Q: The target is a response regulator from an unclassified Caulobacter, possibly just one domain of it: MVRPRTVSESTFRILVVEDETLVALLLEELLSTLGCEVVGPVPTLDEGLEHAIGDGFDAALLDVNLGGQRSHPIAELLAARGKPFAYATGYGSYGVRDEDLDRPLLLKPFTRKELAKVVDELKALCAGA

The starting design is a 63-residue minibinder: QLSERFAERVKANIKDVKSPESLKEKSEKNGFAEEVLAIFKSALKKGKIKDIKEFKKFVEKIQ

Co-folded model of the target and the binder:
Amino acid sequence: MVRPRTVSESTFRILVVEDETLVALLLEELLSTLGCEVVGPVPTLDEGLEHAIGDGFDAALLDVNLGGQRSHPIAELLAARGKPFAYATGYGSYGVRDEDLDRPLLLKPFTRKELAKVVDELKALCAGA
Amino acid sequence: QLSERFAERVKANIKDVKSPESLKEKSEKNGFAEEVLAIFKSALKKGKIKDIKEFKKFVEKIQ
């Protein structure tokens, strides 16, 4: 099946929801070197929700925990809107919603190569939509 | 917690660093120092710091 493509020369835009400032700075540099545009980063559940209802991004990277809270409400909203996303976690699949277990996962600590693989997975999911 | 360990690791990694050049040299030999260098570059780009001295102070404020 061949889909008409809306050709965009814009950069792939990733919403980053991450409450740890140093990790957010790291993600910004690494994603930039991978040719992505970082939306945010934003550190809180409320800010994540505010961005997740908009159209300013192509995919998202969500920390599983935001200041002691699960990011589940953001994940639920993104899933309902058909927006691809990946989890970032230091605990494997612990704390990930059951319905999200097949989504891309970025384990902390991560390398640029591991992040690039997750970005490629997100791009593929966006293209298949 | 993982977040506390990451900030403490960054603090420890930059404690003896005096210049961006020495951080770059360290990053060529140490994978975590490579991450610290990326953080430094990002903080410079965002205008949060101007040099290594300010970077150390910035990292100390992130408790």
């Amino acid at each position: 099946m061949v889909r008409p493509r809306t050709v965009s020369e814009s950069t792939f835009r990733i919403l980053v929801v991450e409450d740890e400032t140093l990790v957010a700075l790291l993600l910004e540099e690494l994603l930039s070197t991978l040719g992505c545009e970082v939306v945010g980063p934003v550190p809180t559940l409320d800010e994540g929700l505010e961005h997740a209802i908009g159209d300013g991004f192509d995919a998202a990277l969500l920390d599983v925990n935001l200041g002691g809270q699960r990011s589940h409400p953001i994940a639920e909203l993104l899933a309902a809107r058909g927006k691809p996303f990946a989890y970032a976690t230091g605990y494997g699949s612990y704390g990930v919603r059951d319905e999200d277990l097949d989504r891309p996962l970025l384990l902390k600590p991560f390398t640029r190569k591991e992040l690039a693989k997750v970005v490629d997975e997100l791009k593929a999911l966006c293209a298949g939509a | 917690q993982l977040s506390e360990r990451f900030a403490e690791r960054v603090k420890a990694n930059i404690k003896d660093v005096k210049s961006p050049e020495s951080l770059k040299e360290k990053s060529e030999k140490n994978g975590f120092a490579e991450e610290v260098l990326a953080i430094f570059k990002s903080a410079l780009k965002k205008g949060k710091i101007k040099d290594i001295k300010e970077f150390k102070k910035f990292v100390e404020k992130i408790q």

Where do they meet?

A: Mainly on a target helix, where Leu22, Val23, Leu25 and Leu26 form a hydrophobic patch flanked by acidic Glu20, Glu28 and Glu29. The binder's first, third and fourth helices gather around it. All structures and binding outcomes here come from computation, not measurement.

Q: The starting design is the current lead. What do p.Ser3Ile and p.Lys46Pro do to it?

A: Binder Ser3, in helix 1, hydrogen-bonds to target Glu20; Lys46, in helix 3, lies against target Leu25 and forms a salt bridge with Glu28. The candidate ranks far lower, with no reliable placement on the target. Both polar side chains are gone, and proline may also distort the helix.

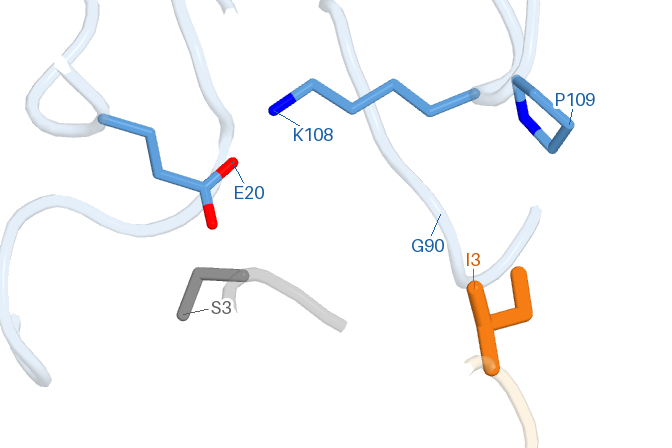
Binder p.Ser3Ile, overlaid on the earlier pose near Glu20, with the old side chain gray, the new one orange and target residues blue. In every panel, a dashed line is a polar contact in that particular model; the text goes by what most predictions agree on, which may be fewer bonds.

Q: How about p.Ala38Lys with p.Ser42Glu?

A: In helix 3, Ala38 touches target Glu29, and Ser42 hydrogen-bonds to the backbone of target Leu25. By the model, this candidate is much less likely to bind, and its position is uncertain. Lysine may be too long here, while glutamate brings negative charge toward an acidic surface.

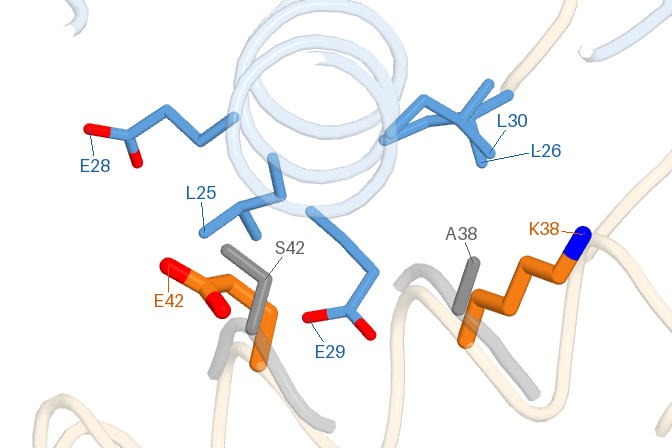
Binder p.Ala38Lys and p.Ser42Glu beside target Leu25, Glu28 and Glu29.

Q: And p.Ser3His with p.Lys41His?

A: Ser3 bonds to target Glu20, while Lys41, in helix 3, rests on target Glu29. The ranking is essentially unchanged, so the current lead stays. His3 hydrogen-bonds to the backbone of target Gly90 and meets Tyr91; His41 only grazes Glu29. Neither original side chain seems essential.

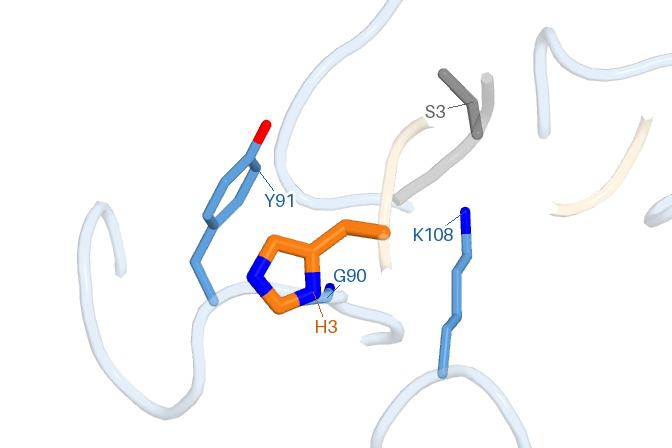
Binder p.Ser3His near target Gly90 and Tyr91, with the old binder overlaid on the new pose.

Q: What follows from p.Glu35Tyr and p.Lys45Asp?

A: Both are in helix 3, Glu35 against target Leu26 and Lys45 salt-bridged to target Glu29. The modelled interface deteriorates. Tyr35 keeps Leu26 and adds packing and a backbone hydrogen bond with target Phe110, but Asp45 faces Glu29 with the same charge. That repulsion plausibly outweighs the gain.

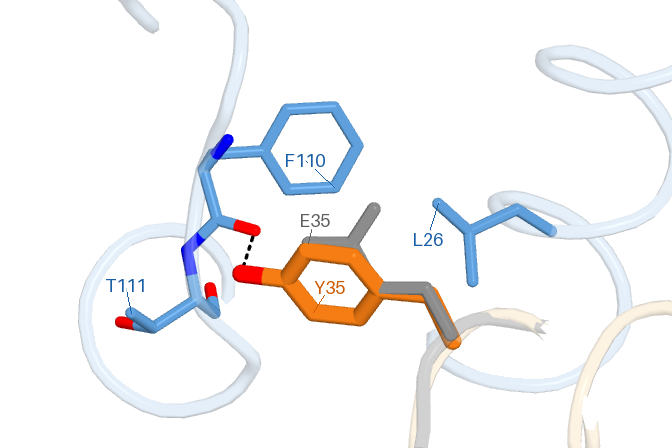
Binder p.Glu35Tyr beside target Leu26 and Phe110.

Q: Suppose p.Glu35Trp accompanies p.Ala38Lys?

A: The original residues touch target Leu26 and Glu29, respectively. This candidate is far inferior by the score and finds no dependable binding position. Two enlarged side chains a turn apart may hold helix 3 off the target.

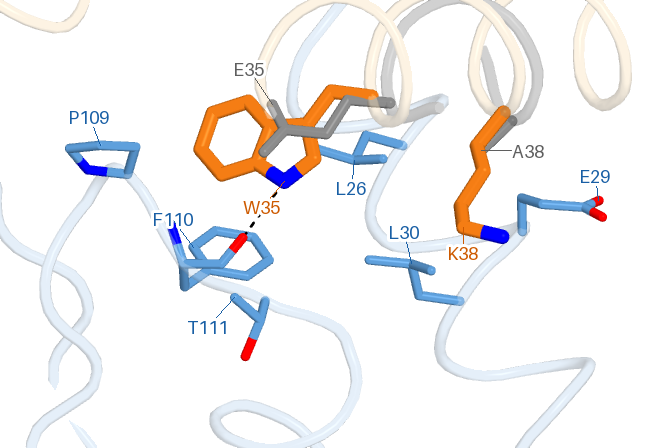
Binder p.Glu35Trp and p.Ala38Lys near target Leu26, Glu29 and Phe110.

Q: What about p.Leu2Asp and p.Val59Tyr?

A: Leu2, in helix 1, contacts target Lys108, and Val59, in helix 4, sits on target Leu22. The ranking drops steeply, and the model cannot settle on a complex. Aspartate could in principle pair with Lys108, but it gives up a nonpolar contact, and tyrosine may crowd Leu22.

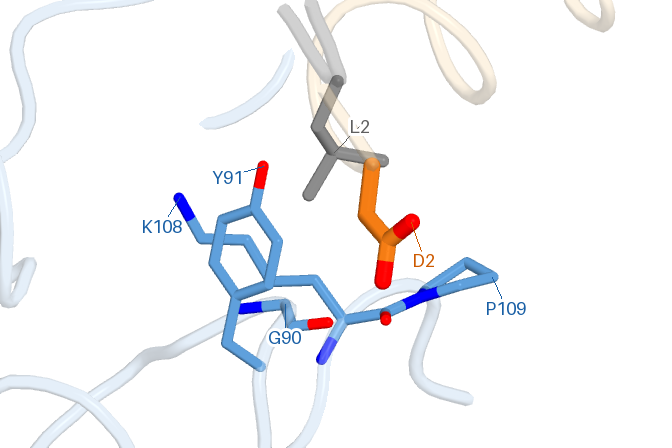
Binder p.Leu2Asp near target Tyr91 and Lys108.

Q: How does p.Phe32Tyr fare with p.Ser42Glu?

A: Phe32, in helix 3, has no consistent target contact; Ser42 bonds to the backbone of target Leu25. The candidate ranks lower. Tyr32 makes no steady contact either, while Glu42 lies against target Leu25, Glu28 and Glu29, where the two acids probably repel it. Since this complex holds together, Lys38 likely contributed to the earlier, larger loss with Glu42.

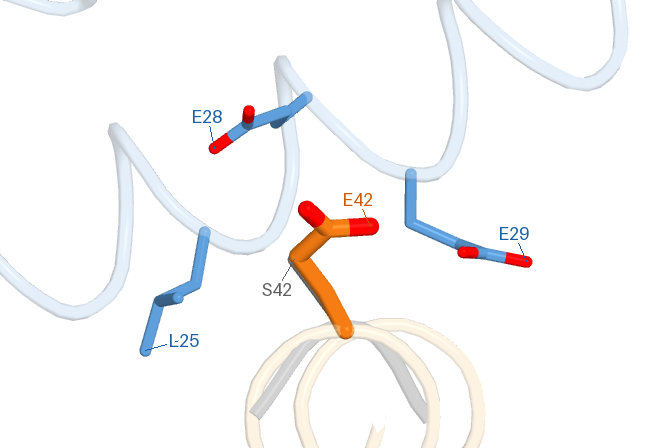
Binder p.Ser42Glu beside target Leu25, Glu28 and Glu29.

Q: And p.Lys41Leu with p.Lys46Glu?

A: Lys41 touches target Glu29, and Lys46 pairs with target Glu28. Binding becomes much less likely, by the model, and no trustworthy arrangement emerges. Both mutations remove positive charge near the acids. With histidine apparently tolerated at 41, the charge reversal at 46 is the stronger suspect.

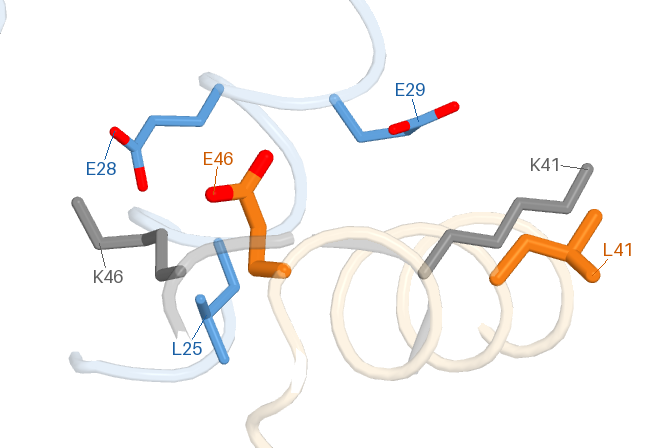
Binder p.Lys41Leu and p.Lys46Glu near target Glu28 and Glu29.

Q: What happens with p.Ile39Met and p.Lys46Arg?

A: Ile39, in helix 3, nestles among target Leu22, Leu25 and Leu26, while Lys46 bridges to Glu28. The modelled interface deteriorates sharply, leaving no clear pose. Arginine keeps the charge, so shape may be the issue: flexible methionine replaces a compact, branched residue, and arginine has a broader tip.

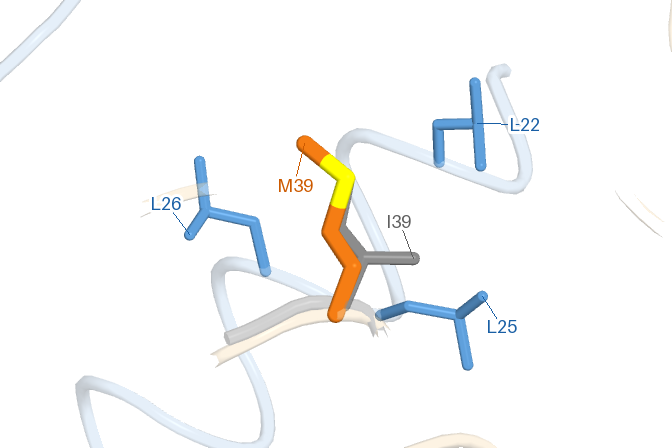
Binder p.Ile39Met beside target Leu22, Leu25 and Leu26.

Q: How about p.Phe6Ile and p.Val59Phe?

A: Phe6, in helix 1, covers target Leu22 and Val23, and Val59 also meets Leu22. By the score, the result is far inferior, with no convincing placement. Both positions stay hydrophobic, which suggests that moving a ring from one to the other spoils the fit around Leu22.

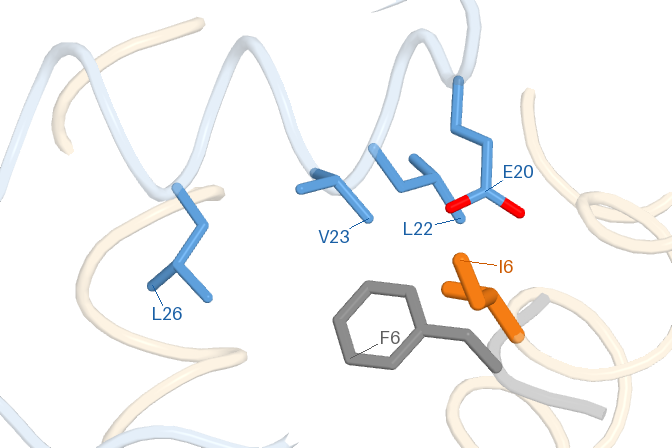
Binder p.Phe6Ile, overlaid on the earlier pose near target Leu22 and Val23.

Q: What do p.Ser42Met and p.Ile62Ala do?

A: Ser42 bonds to the backbone of target Leu25; Ile62, in the binder's tail, touches target Thr21 and Leu22. The candidate ranks far higher and becomes the current lead. Met42 lies across target Leu25, Glu28 and Glu29, Ala62 keeps Leu22, and binder Phe58 now reaches Leu22 too. Methionine may supply packing without glutamate's repulsion, and alanine may make room for Phe58; their shares cannot be separated.

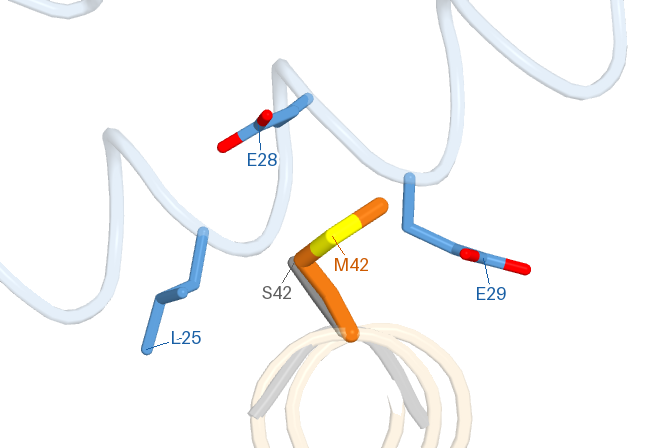
Binder p.Ser42Met beside target Leu25, Glu28 and Glu29.

Q: On that background, what about p.Lys48Asp and p.Val59Glu?

A: Lys48, in a loop, leans on target Leu25, and Val59 on Leu22. The model finds this candidate much less likely to bind and cannot place it securely. Putting carboxylates against leucines probably costs them water without offering a partner.

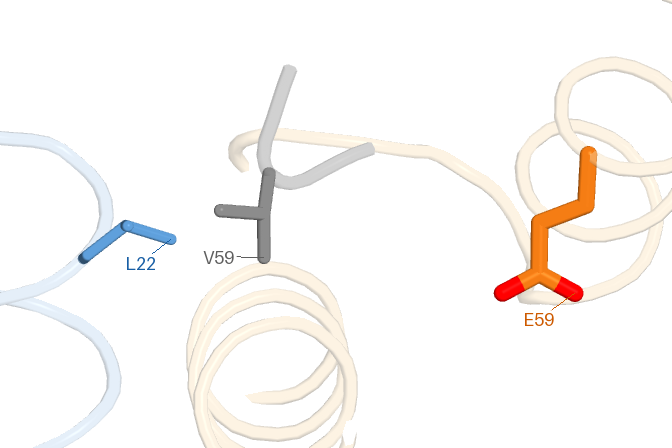
Binder p.Val59Glu, overlaid on the earlier pose near target Leu22.

Q: And p.Phe6Thr with p.Ala7Met?

A: Phe6 spans target Leu22 and Val23, while neighboring Ala7 just brushes Leu22. The modelled interface deteriorates badly. Thr6 retains only Val23, and although Met7 reaches Leu22, it apparently cannot replace the ring's broad surface.

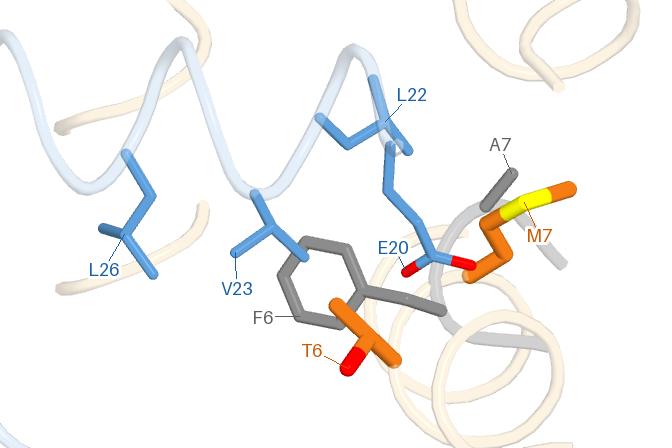
Binder p.Phe6Thr and p.Ala7Met near target Leu22 and Val23.

Q: What comes of p.Ala7Lys and p.Ala38Ser?

A: Ala7 scarcely reaches target Leu22, and Ala38 rests on target Glu29. Superior by the score, this candidate takes over as the current lead. Lys7 packs against Leu22, Ser38 keeps Glu29, and binder Leu2 gains target Tyr91, though the Lys45 salt bridge and Lys48's contact with target Leu25 are lost. Lysine's hydrocarbon stem may extend the cover that Phe6 gives Leu22, while serine stays small.

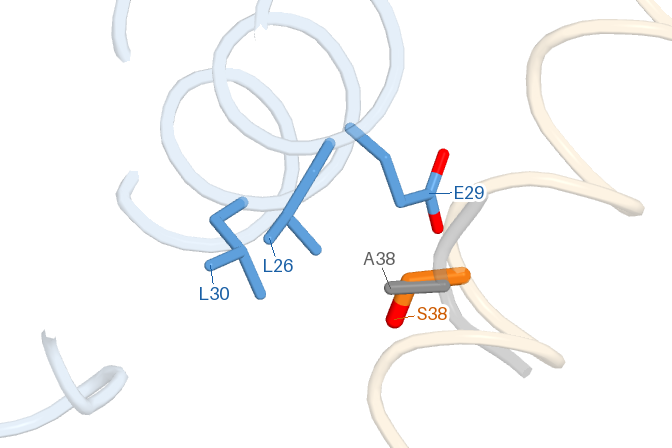
Binder p.Ala38Ser near target Leu26, Glu29 and Leu30.

Q: How do p.Phe6Leu and p.Phe58Leu compare with that?

A: Phe6 covers target Leu22 and Val23; Phe58, in helix 4, covers target Thr21, Leu22 and Leu25. The pair ranks much lower. Leu6 keeps its partners, but Leu58 hardly reaches Leu22 or Leu25, and binder Leu2 loses target Tyr91. Leucine seems too small to stand in for the ring, most visibly at 58.

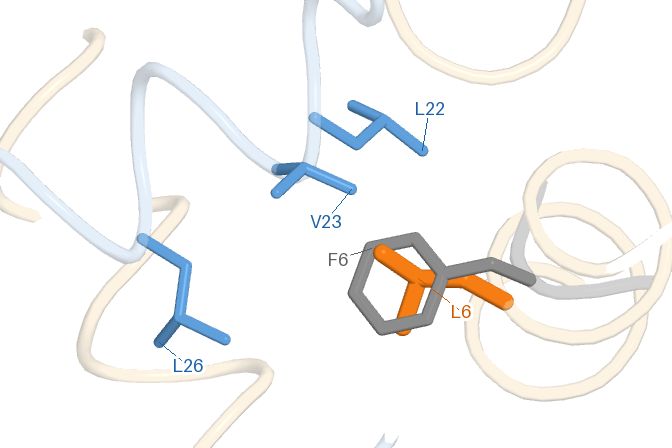
Binder p.Phe6Leu beside target Leu22, Val23 and Leu26.

Q: What about p.Glu35Pro with p.Met42Ile?

A: Glu35 touches target Leu26, and Met42 spans target Leu25, Glu28 and Glu29. By the score, the candidate is far inferior. Both new residues keep those partners and the Lys45 salt bridge returns, but binder Phe58 loses target Thr21 and Leu2 loses Tyr91. The contacts explain little; proline and branched isoleucine may strain helix 3.

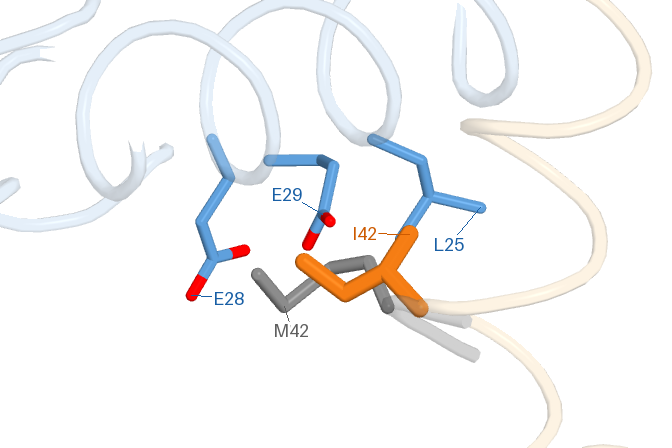
Binder p.Met42Ile beside target Leu25, Glu28 and Glu29.

Q: And p.Ile39Trp with p.Val59Asp?

A: Ile39 sits among target Leu22, Leu25 and Leu26, with Val59 also on Leu22. Binding is far less likely, by the model, which offers no firm pose. Tryptophan probably overfills the center of the interface, while aspartate puts charge against a nonpolar surface.

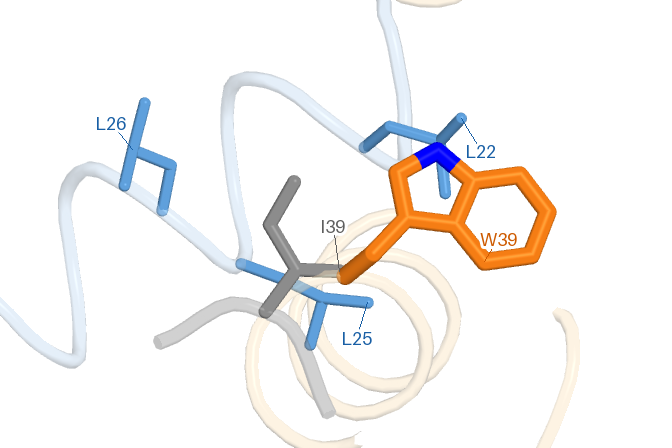
Binder p.Ile39Trp, overlaid on the earlier pose near target Leu22, Leu25 and Leu26.

Q: What do p.Leu2Glu and p.Met42Gln change?

A: Leu2 now rests on target Gly90 and Tyr91, and Met42 on target Leu25, Glu28 and Glu29. The candidate ranks lower. Glu2 only skims its neighbors, whereas Gln42 keeps methionine's partners. Lys45 regains its salt bridge, but Lys46 packs less against target Glu28. Lost nonpolar surface at either mutated position could be responsible.

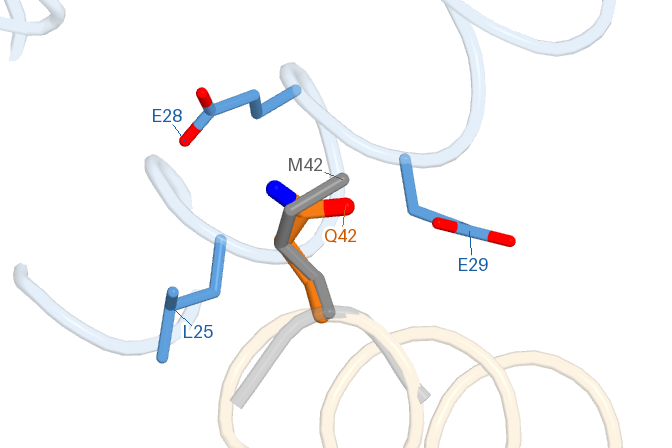
Binder p.Met42Gln beside target Leu25, Glu28 and Glu29.

Q: How about p.Glu35Asn and p.Ile49Val?

A: Glu35 lies on target Leu26; Ile49, in a loop, has no lasting target contact. The modelled interface improves, making this the current lead. Asn35 keeps Leu26 and hydrogen-bonds to the backbone of target Phe110, binder Phe32 meets target Pro109, and Lys45 pairs with target Glu29 again. Tyr35 made a similar bond, but alongside the repelling Asp45. A compact, neutral amide plausibly suits this spot, though Val49, still without steady contact, may help indirectly.

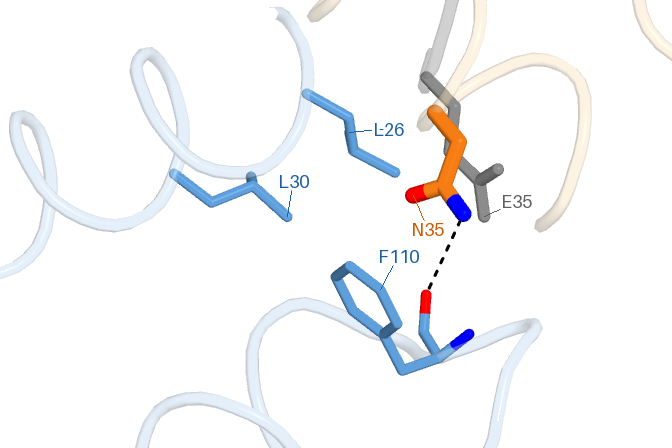
Binder p.Glu35Asn near target Leu26 and Phe110.

Q: Which design is best overall?

A: That one, which ranks far higher than the start and has a confidently predicted interface. It carries p.Ala7Lys, p.Glu35Asn, p.Ala38Ser, p.Ser42Met, p.Ile49Val and p.Ile62Ala.

Its sequence is: QLSERFKERVKANIKDVKSPESLKEKSEKNGFAENVLSIFKMALKKGKVKDIKEFKKFVEKAQ

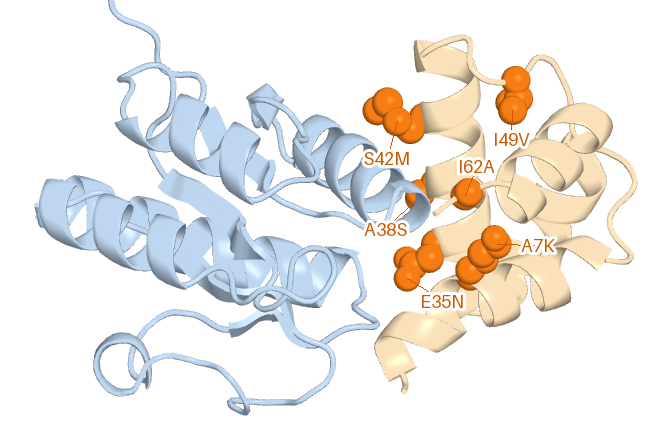
The final complex, with the target pale blue, the binder pale orange and side chains that differ from the start as orange spheres.

Q: What does this target want from a binder?

A: The predictions favor closely fitted hydrophobic cover for target Leu22, Val23, Leu25 and Leu26: aromatic rings at binder positions 6 and 58, and compact, branched side chains at 39 and 59, supported by Val10, Lys7's stem and a small Ala62. Along target Glu28 and Glu29, they favor a small residue at 38, a long nonpolar one at 42, and lysines at 45 and 46. A neutral hydrogen-bonding residue at 35 reaches the backbone of target Phe110.

Because mutations come in pairs, each preference is an inference. The predictions argue against acids facing the target's glutamates or leucines, proline in helix 3, extra bulk at 38, 39 or 59, and smaller replacements for the rings at 6 and 58.